Biochemist: How does a small protein cover a greasy stretch of helix while also satisfying the charged and polar groups beside it? That is the problem posed by this site on an IS4 family transposase from Gammaproteobacteria.

The target sequence is MGYASGKATFPSVLAVTLMSARTHLISDVAFGPISQSEISYAQQLVGSAPENTLTLFDRGFLSAELFQAWQGTGKNTHWLTPIKSKMCYDVIQEYTPYDKLIDMPVSPQARQTHPHLEKTWRVRLILIPEPTGEIKGFITSMECPVTYPLKEILTVYWERWEIEEGYGELKQRQLNNTALLRSQTRSGIYQELWGILIAYNLVRLEMSRMAKAYRVESLRISFINALRLGAVDVLRS

The starting minibinder, 72 residues long, is MEELLNFDFEAFGISPEEIERIKSLIRMLLFESDKLTPEEARKAFRELMYRLYAADPLSGGPPKDWPVGPFP

Structural biologist: All the structures and binding effects we discuss are computed predictions, and none is measured.

Biochemist: What does changing binder tyrosine's close relative, phenylalanine 7, to tyrosine do to the interaction?

Structural biologist: The predicted interaction holds, so the start remains the running best. This loop residue keeps target Leu202, loses Leu205 and swaps packing against Glu206 for a hydrogen bond, apparently an even trade.

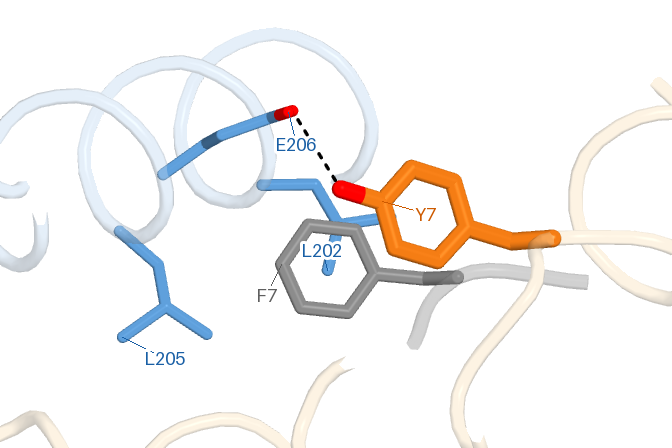
Phenylalanine 7 (gray) to tyrosine (orange), with target Leu202, Leu205 and Glu206 in blue. Throughout, dashed lines are the polar contacts of just the one model drawn; some don't hold up in repeat predictions, and the text doesn't count them.

Biochemist: How does glycine 61 to aspartate change binding?

Structural biologist: It leaves modelled binding as is. A loop position with no steady partner gains a salt bridge to target Arg220, perhaps too exposed to help.

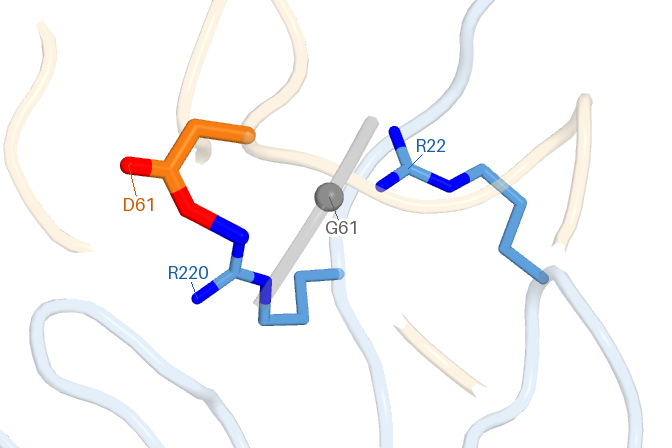
Glycine 61 to aspartate, overlaid, with target Arg22 and Arg220.

Biochemist: Does binding shift with phenylalanine 12 to histidine?

Structural biologist: No shift is predicted. The new ring in this loop still lies against target Leu205 and Arg209, and adds a hydrogen bond to Glu206 without evident benefit.

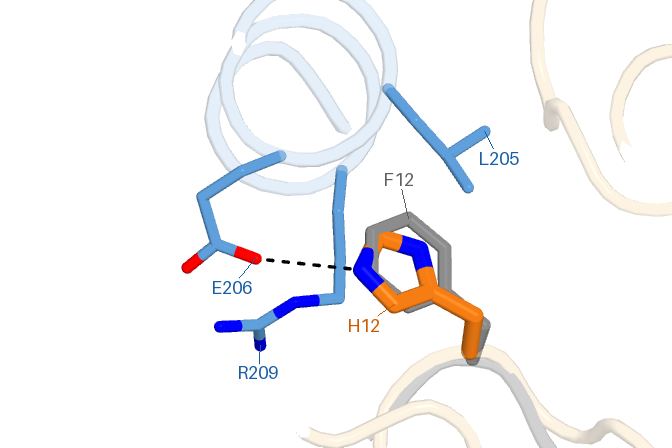
Phenylalanine 12 to histidine, with target Leu205, Glu206 and Arg209.

Biochemist: What does aspartate 65 to valine do?

Structural biologist: Nothing notable; the computed interaction holds. The binder shifts, and this loop position gives up target Pro50, Glu51 and a salt bridge to Lys75. Relief of repulsion from Glu51 may compensate.

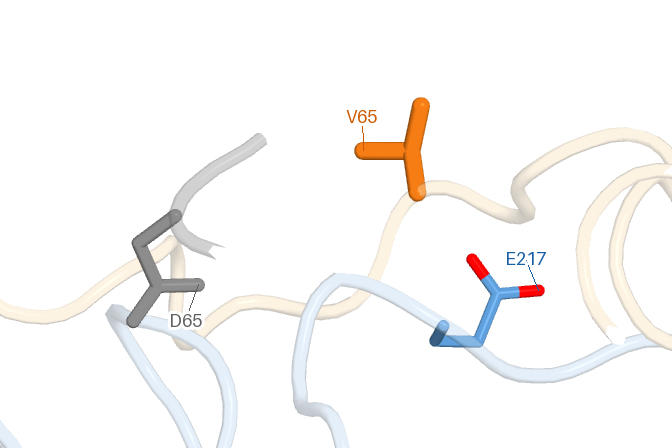
Aspartate 65 to valine, overlaid, with target Glu217.

Biochemist: How about phenylalanine 12 to leucine with isoleucine 26 to tyrosine?

Structural biologist: They erode predicted binding severely. Binder Leu12 still meets target Leu205 and Arg209, and binder Tyr26, on helix 2, still meets target Ile198. Some packing near the binder's N-terminus disappears, but the contacts hardly explain so large a loss.

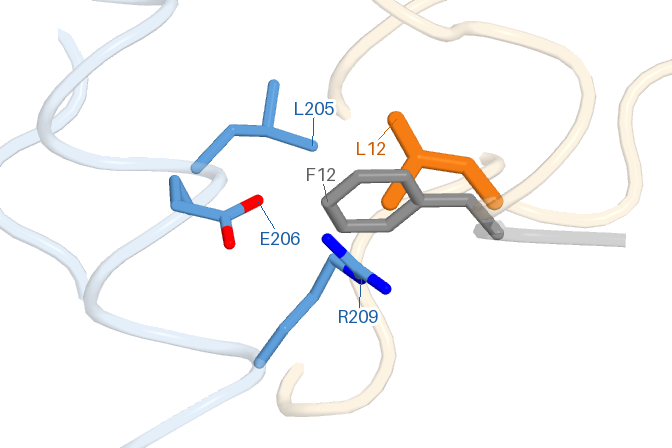
Phenylalanine 12 to leucine, with target Leu205, Glu206 and Arg209.

Biochemist: Does binding shift with serine 33 to glutamate plus arginine 46 to aspartate?

Structural biologist: It shifts far downward in the model. On helix 2, serine only grazes the target, whereas glutamate hydrogen-bonds to its Ser187 and rests against Tyr190, Gln191 and Trp194. On helix 3, however, position 46 trades a salt bridge with target Asp28 for a like-charge encounter, which plausibly outweighs those gains.

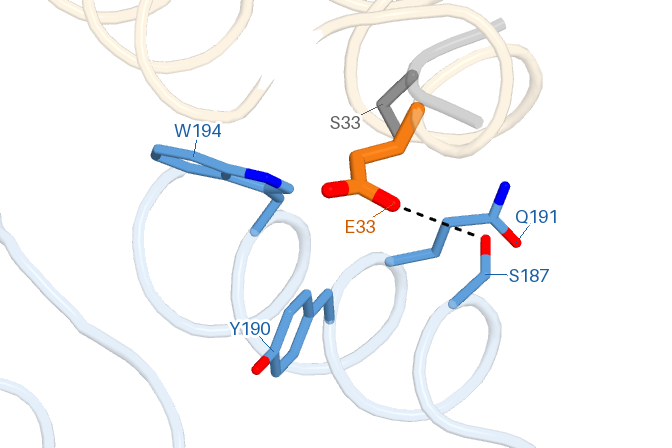
Serine 33 to glutamate, with target Ser187, Tyr190, Gln191 and Trp194.

Biochemist: What do phenylalanine 12 to leucine and leucine 29 to lysine do together?

Structural biologist: They greatly loosen the predicted interaction, and the binder cannot be placed reliably. Its Leu29, on helix 2, normally covers target Trp194 and Ile198, where burying a charge should be costly, though either change could contribute.

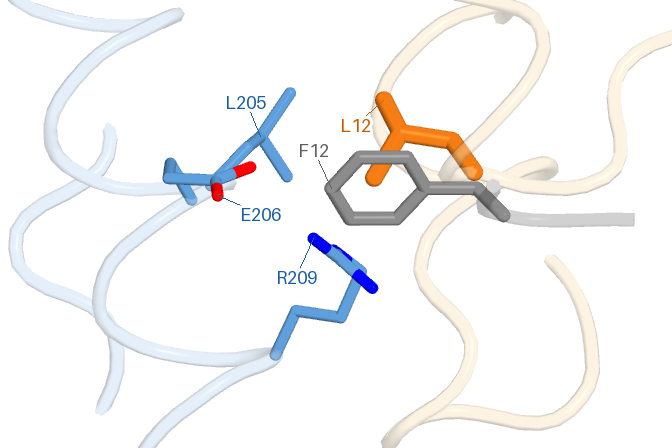
Phenylalanine 12 to leucine, with target Leu205, Glu206 and Arg209.

Biochemist: How does phenylalanine 45 to lysine, with leucine 58 to tyrosine, change binding?

Structural biologist: The pair erodes computed binding. On helix 3, the ring touches target Ile26, Asp28, Val29, Trp194 and Leu197. Lysine sheds much of that packing, and as the binder moves, it takes over binder Arg42's bonds to target Asp28 and Val29. In the loop, Tyr58 keeps target Ser208 and exchanges Ala213 for Ala211. I suspect the lost ring, but neither change is isolated.

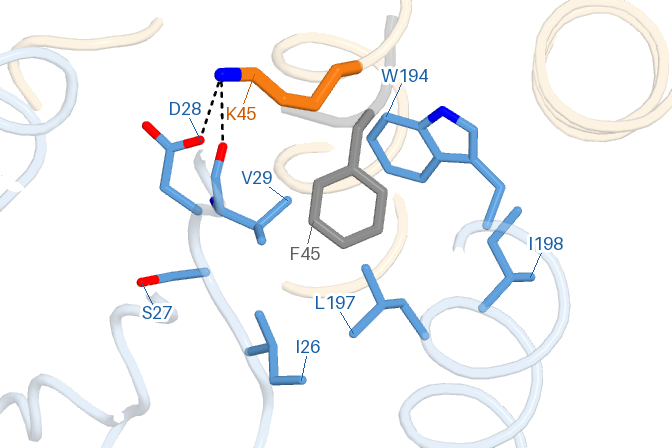
Phenylalanine 45 to lysine, with target Ile26, Ser27, Asp28, Val29, Trp194, Leu197 and Ile198.

Biochemist: Any shift with aspartate 65 to glutamate?

Structural biologist: None is predicted. Like valine, glutamate loses target Pro50, Glu51 and Lys75, which suggests that these loop contacts are dispensable.

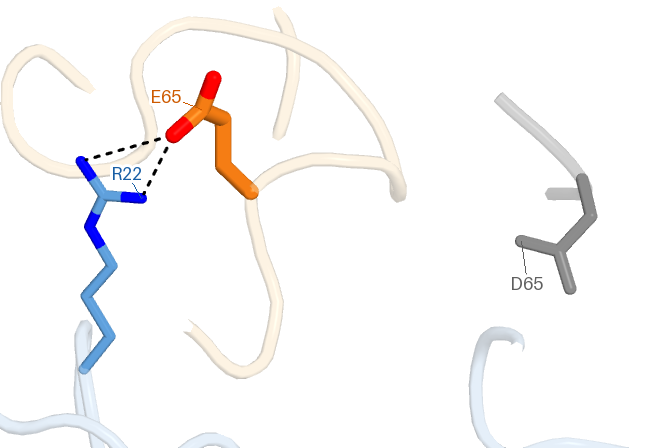
Aspartate 65 to glutamate, overlaid, with target Arg22.

Biochemist: What happens with leucine 29 to lysine and leucine 48 to alanine?

Structural biologist: The modelled interaction loosens drastically, leaving no trustworthy arrangement to inspect. Both leucines, from helices 2 and 3, normally meet target Ile198. Charging one and shortening the other probably spoils that hydrophobic cover.

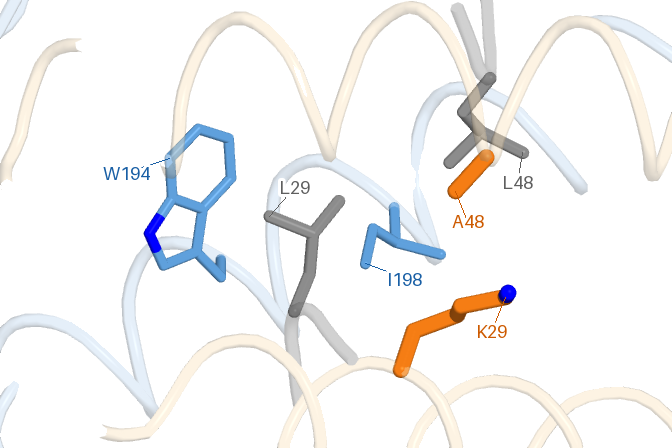
Leucine 29 to lysine and leucine 48 to alanine, with target Trp194 and Ile198.

Biochemist: How does aspartate 56 to serine change binding?

Structural biologist: It boosts predicted binding, and this variant becomes the running best. The loop aspartate lies against target Thr23, Leu25 and Leu205 and hydrogen-bonds to Ser208. Serine only brushes the surface, but binder Tyr53 and Leu58 now reach target Thr23, and Leu58 also meets target Ala211. Removing a charge beside leucines may let the loop settle.

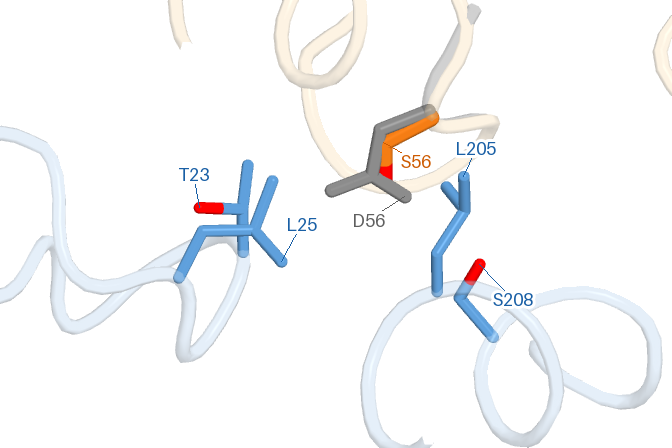
Aspartate 56 to serine, with target Thr23, Leu25, Leu205 and Ser208.

Biochemist: With Ser56 carried forward, does arginine 46 to lysine shift binding?

Structural biologist: Expected binding doesn't shift, so arginine stays. Lysine preserves the packing and salt bridge with target Asp28, suggesting that either positive side chain serves.

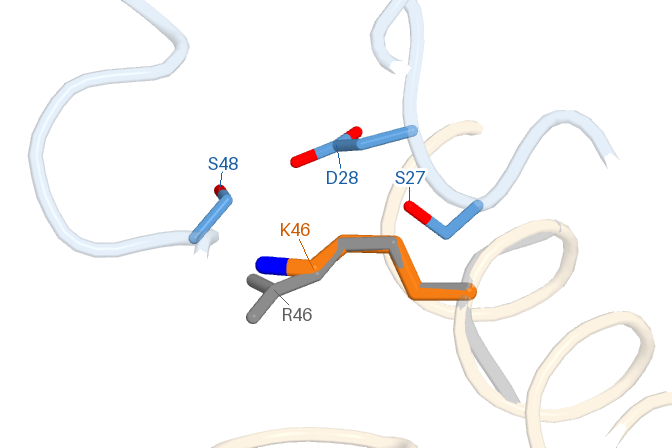
Arginine 46 to lysine, with target Ser27, Asp28 and Ser48.

Biochemist: What does proline 57 to asparagine do?

Structural biologist: It loosens the computed interaction. Proline rests on target Ser208, while asparagine finds no lasting partner. The binder moves, and its Leu58 loses target Thr23. Proline's rigidity may hold this loop in place.

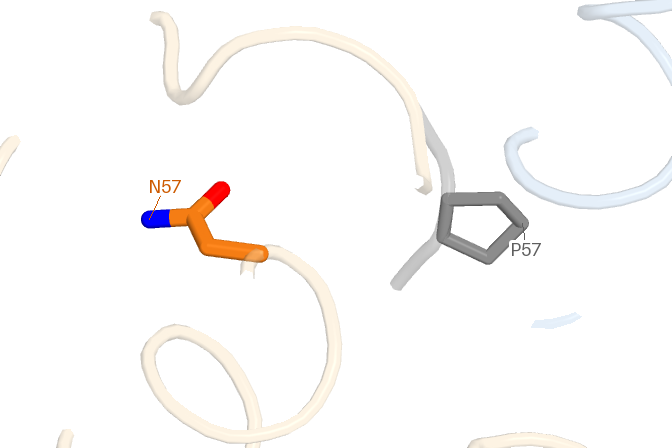
Proline 57 to asparagine, overlaid, with no target residue near enough to draw.

Biochemist: And how does alanine 11 to serine change binding?

Structural biologist: It leaves predicted binding as is. A glancing loop contact with target Arg209 becomes a hydrogen bond, which may merely replace one to water.

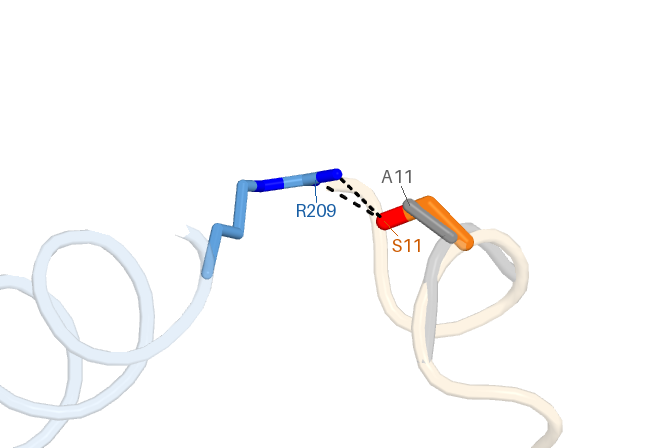
Alanine 11 to serine, with target Arg209.

Biochemist: Does binding shift with leucine 52 to lysine plus proline 57 to tryptophan?

Structural biologist: It shifts sharply downward in the prediction. Position 52, on helix 3, lets go of target Leu202 and Leu205, and position 57 loses target Ser208. The binder moves, and its Tyr53 and Leu58 lose contacts too. Both a misplaced charge and a less constrained loop could be responsible.

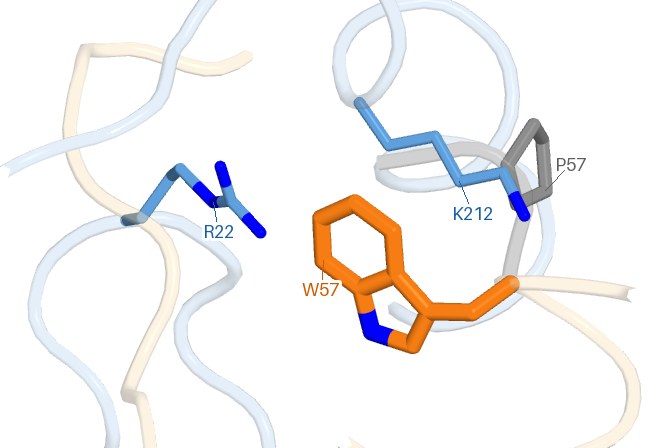
Proline 57 to tryptophan, overlaid, with target Arg22 and Lys212.

Biochemist: What do phenylalanine 45 to tyrosine and tyrosine 53 to glutamate do?

Structural biologist: They tighten the modelled interaction, and both helix 3 changes enter the running best. Tyr45 keeps much of the ring's packing, loses target Leu197 and Ile198, and hydrogen-bonds to target Asn201 and the backbone of target Ile26. Glu53 keeps contact with target Thr23 and adds a hydrogen bond to it. Pairing polar groups within a packed surface plausibly helps, but the credit cannot be divided.

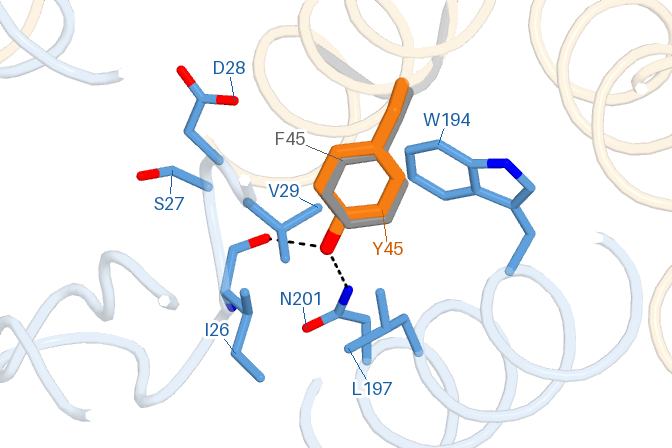
Phenylalanine 45 to tyrosine, with target Ile26, Ser27, Asp28, Val29, Trp194, Leu197 and Asn201.

Biochemist: How does arginine 42 to lysine change binding?

Structural biologist: It leaves computed binding about the same, so arginine stays. On helix 3, lysine still hydrogen-bonds to target Gln44 but loses Asp28 and Ser48. A new bond from binder Arg46 to the backbone of target Gln44 may compensate.

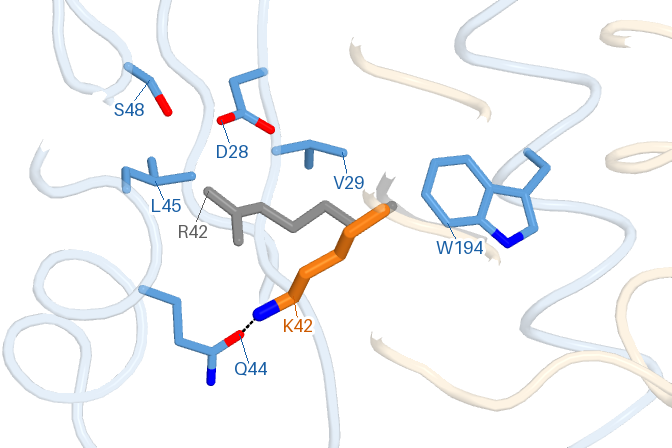
Arginine 42 to lysine, with target Asp28, Val29, Gln44, Leu45, Ser48 and Trp194.

Biochemist: Which design is best overall?

Structural biologist: The one combining aspartate 56 to serine, phenylalanine 45 to tyrosine and tyrosine 53 to glutamate. It is predicted to bind far better than the start, with a confidently modelled interface.

Its sequence is MEELLNFDFEAFGISPEEIERIKSLIRMLLFESDKLTPEEARKAYRELMYRLEAASPLSGGPPKDWPVGPFP

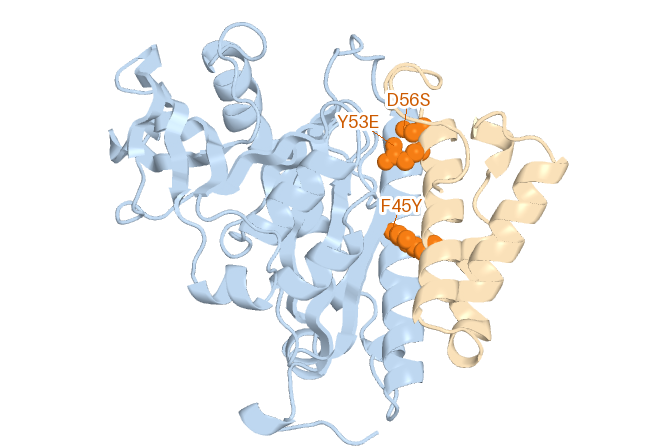
The final complex, with the target pale blue, the binder pale orange and the changed side chains as orange spheres.

Biochemist: So what does this target want from a binder?

Structural biologist: The predictions favor hydrophobic cover for target Trp194, Ile198, Leu202 and Leu205, supplied by binder Leu4, Phe7, Phe12, Ile26, Leu29 and Leu48, with more polar rings tolerated at 7 and 12. Beside that, they favor an aromatic ring at binder position 45 and a positive charge at 46 facing target Asp28. The best combination has Tyr45 and Glu53 making hydrogen bonds, followed by a small, neutral Ser56 and a rigid Pro57.

They argue against replacing that proline. Less certainly, because the changes come in pairs, they disfavor lysine at binder positions 29, 45 or 52, aspartate at 46, leucine at 12, tyrosine at 26 and alanine at 48. Extra polar bonds from the binder's outlying loops bring little predicted gain.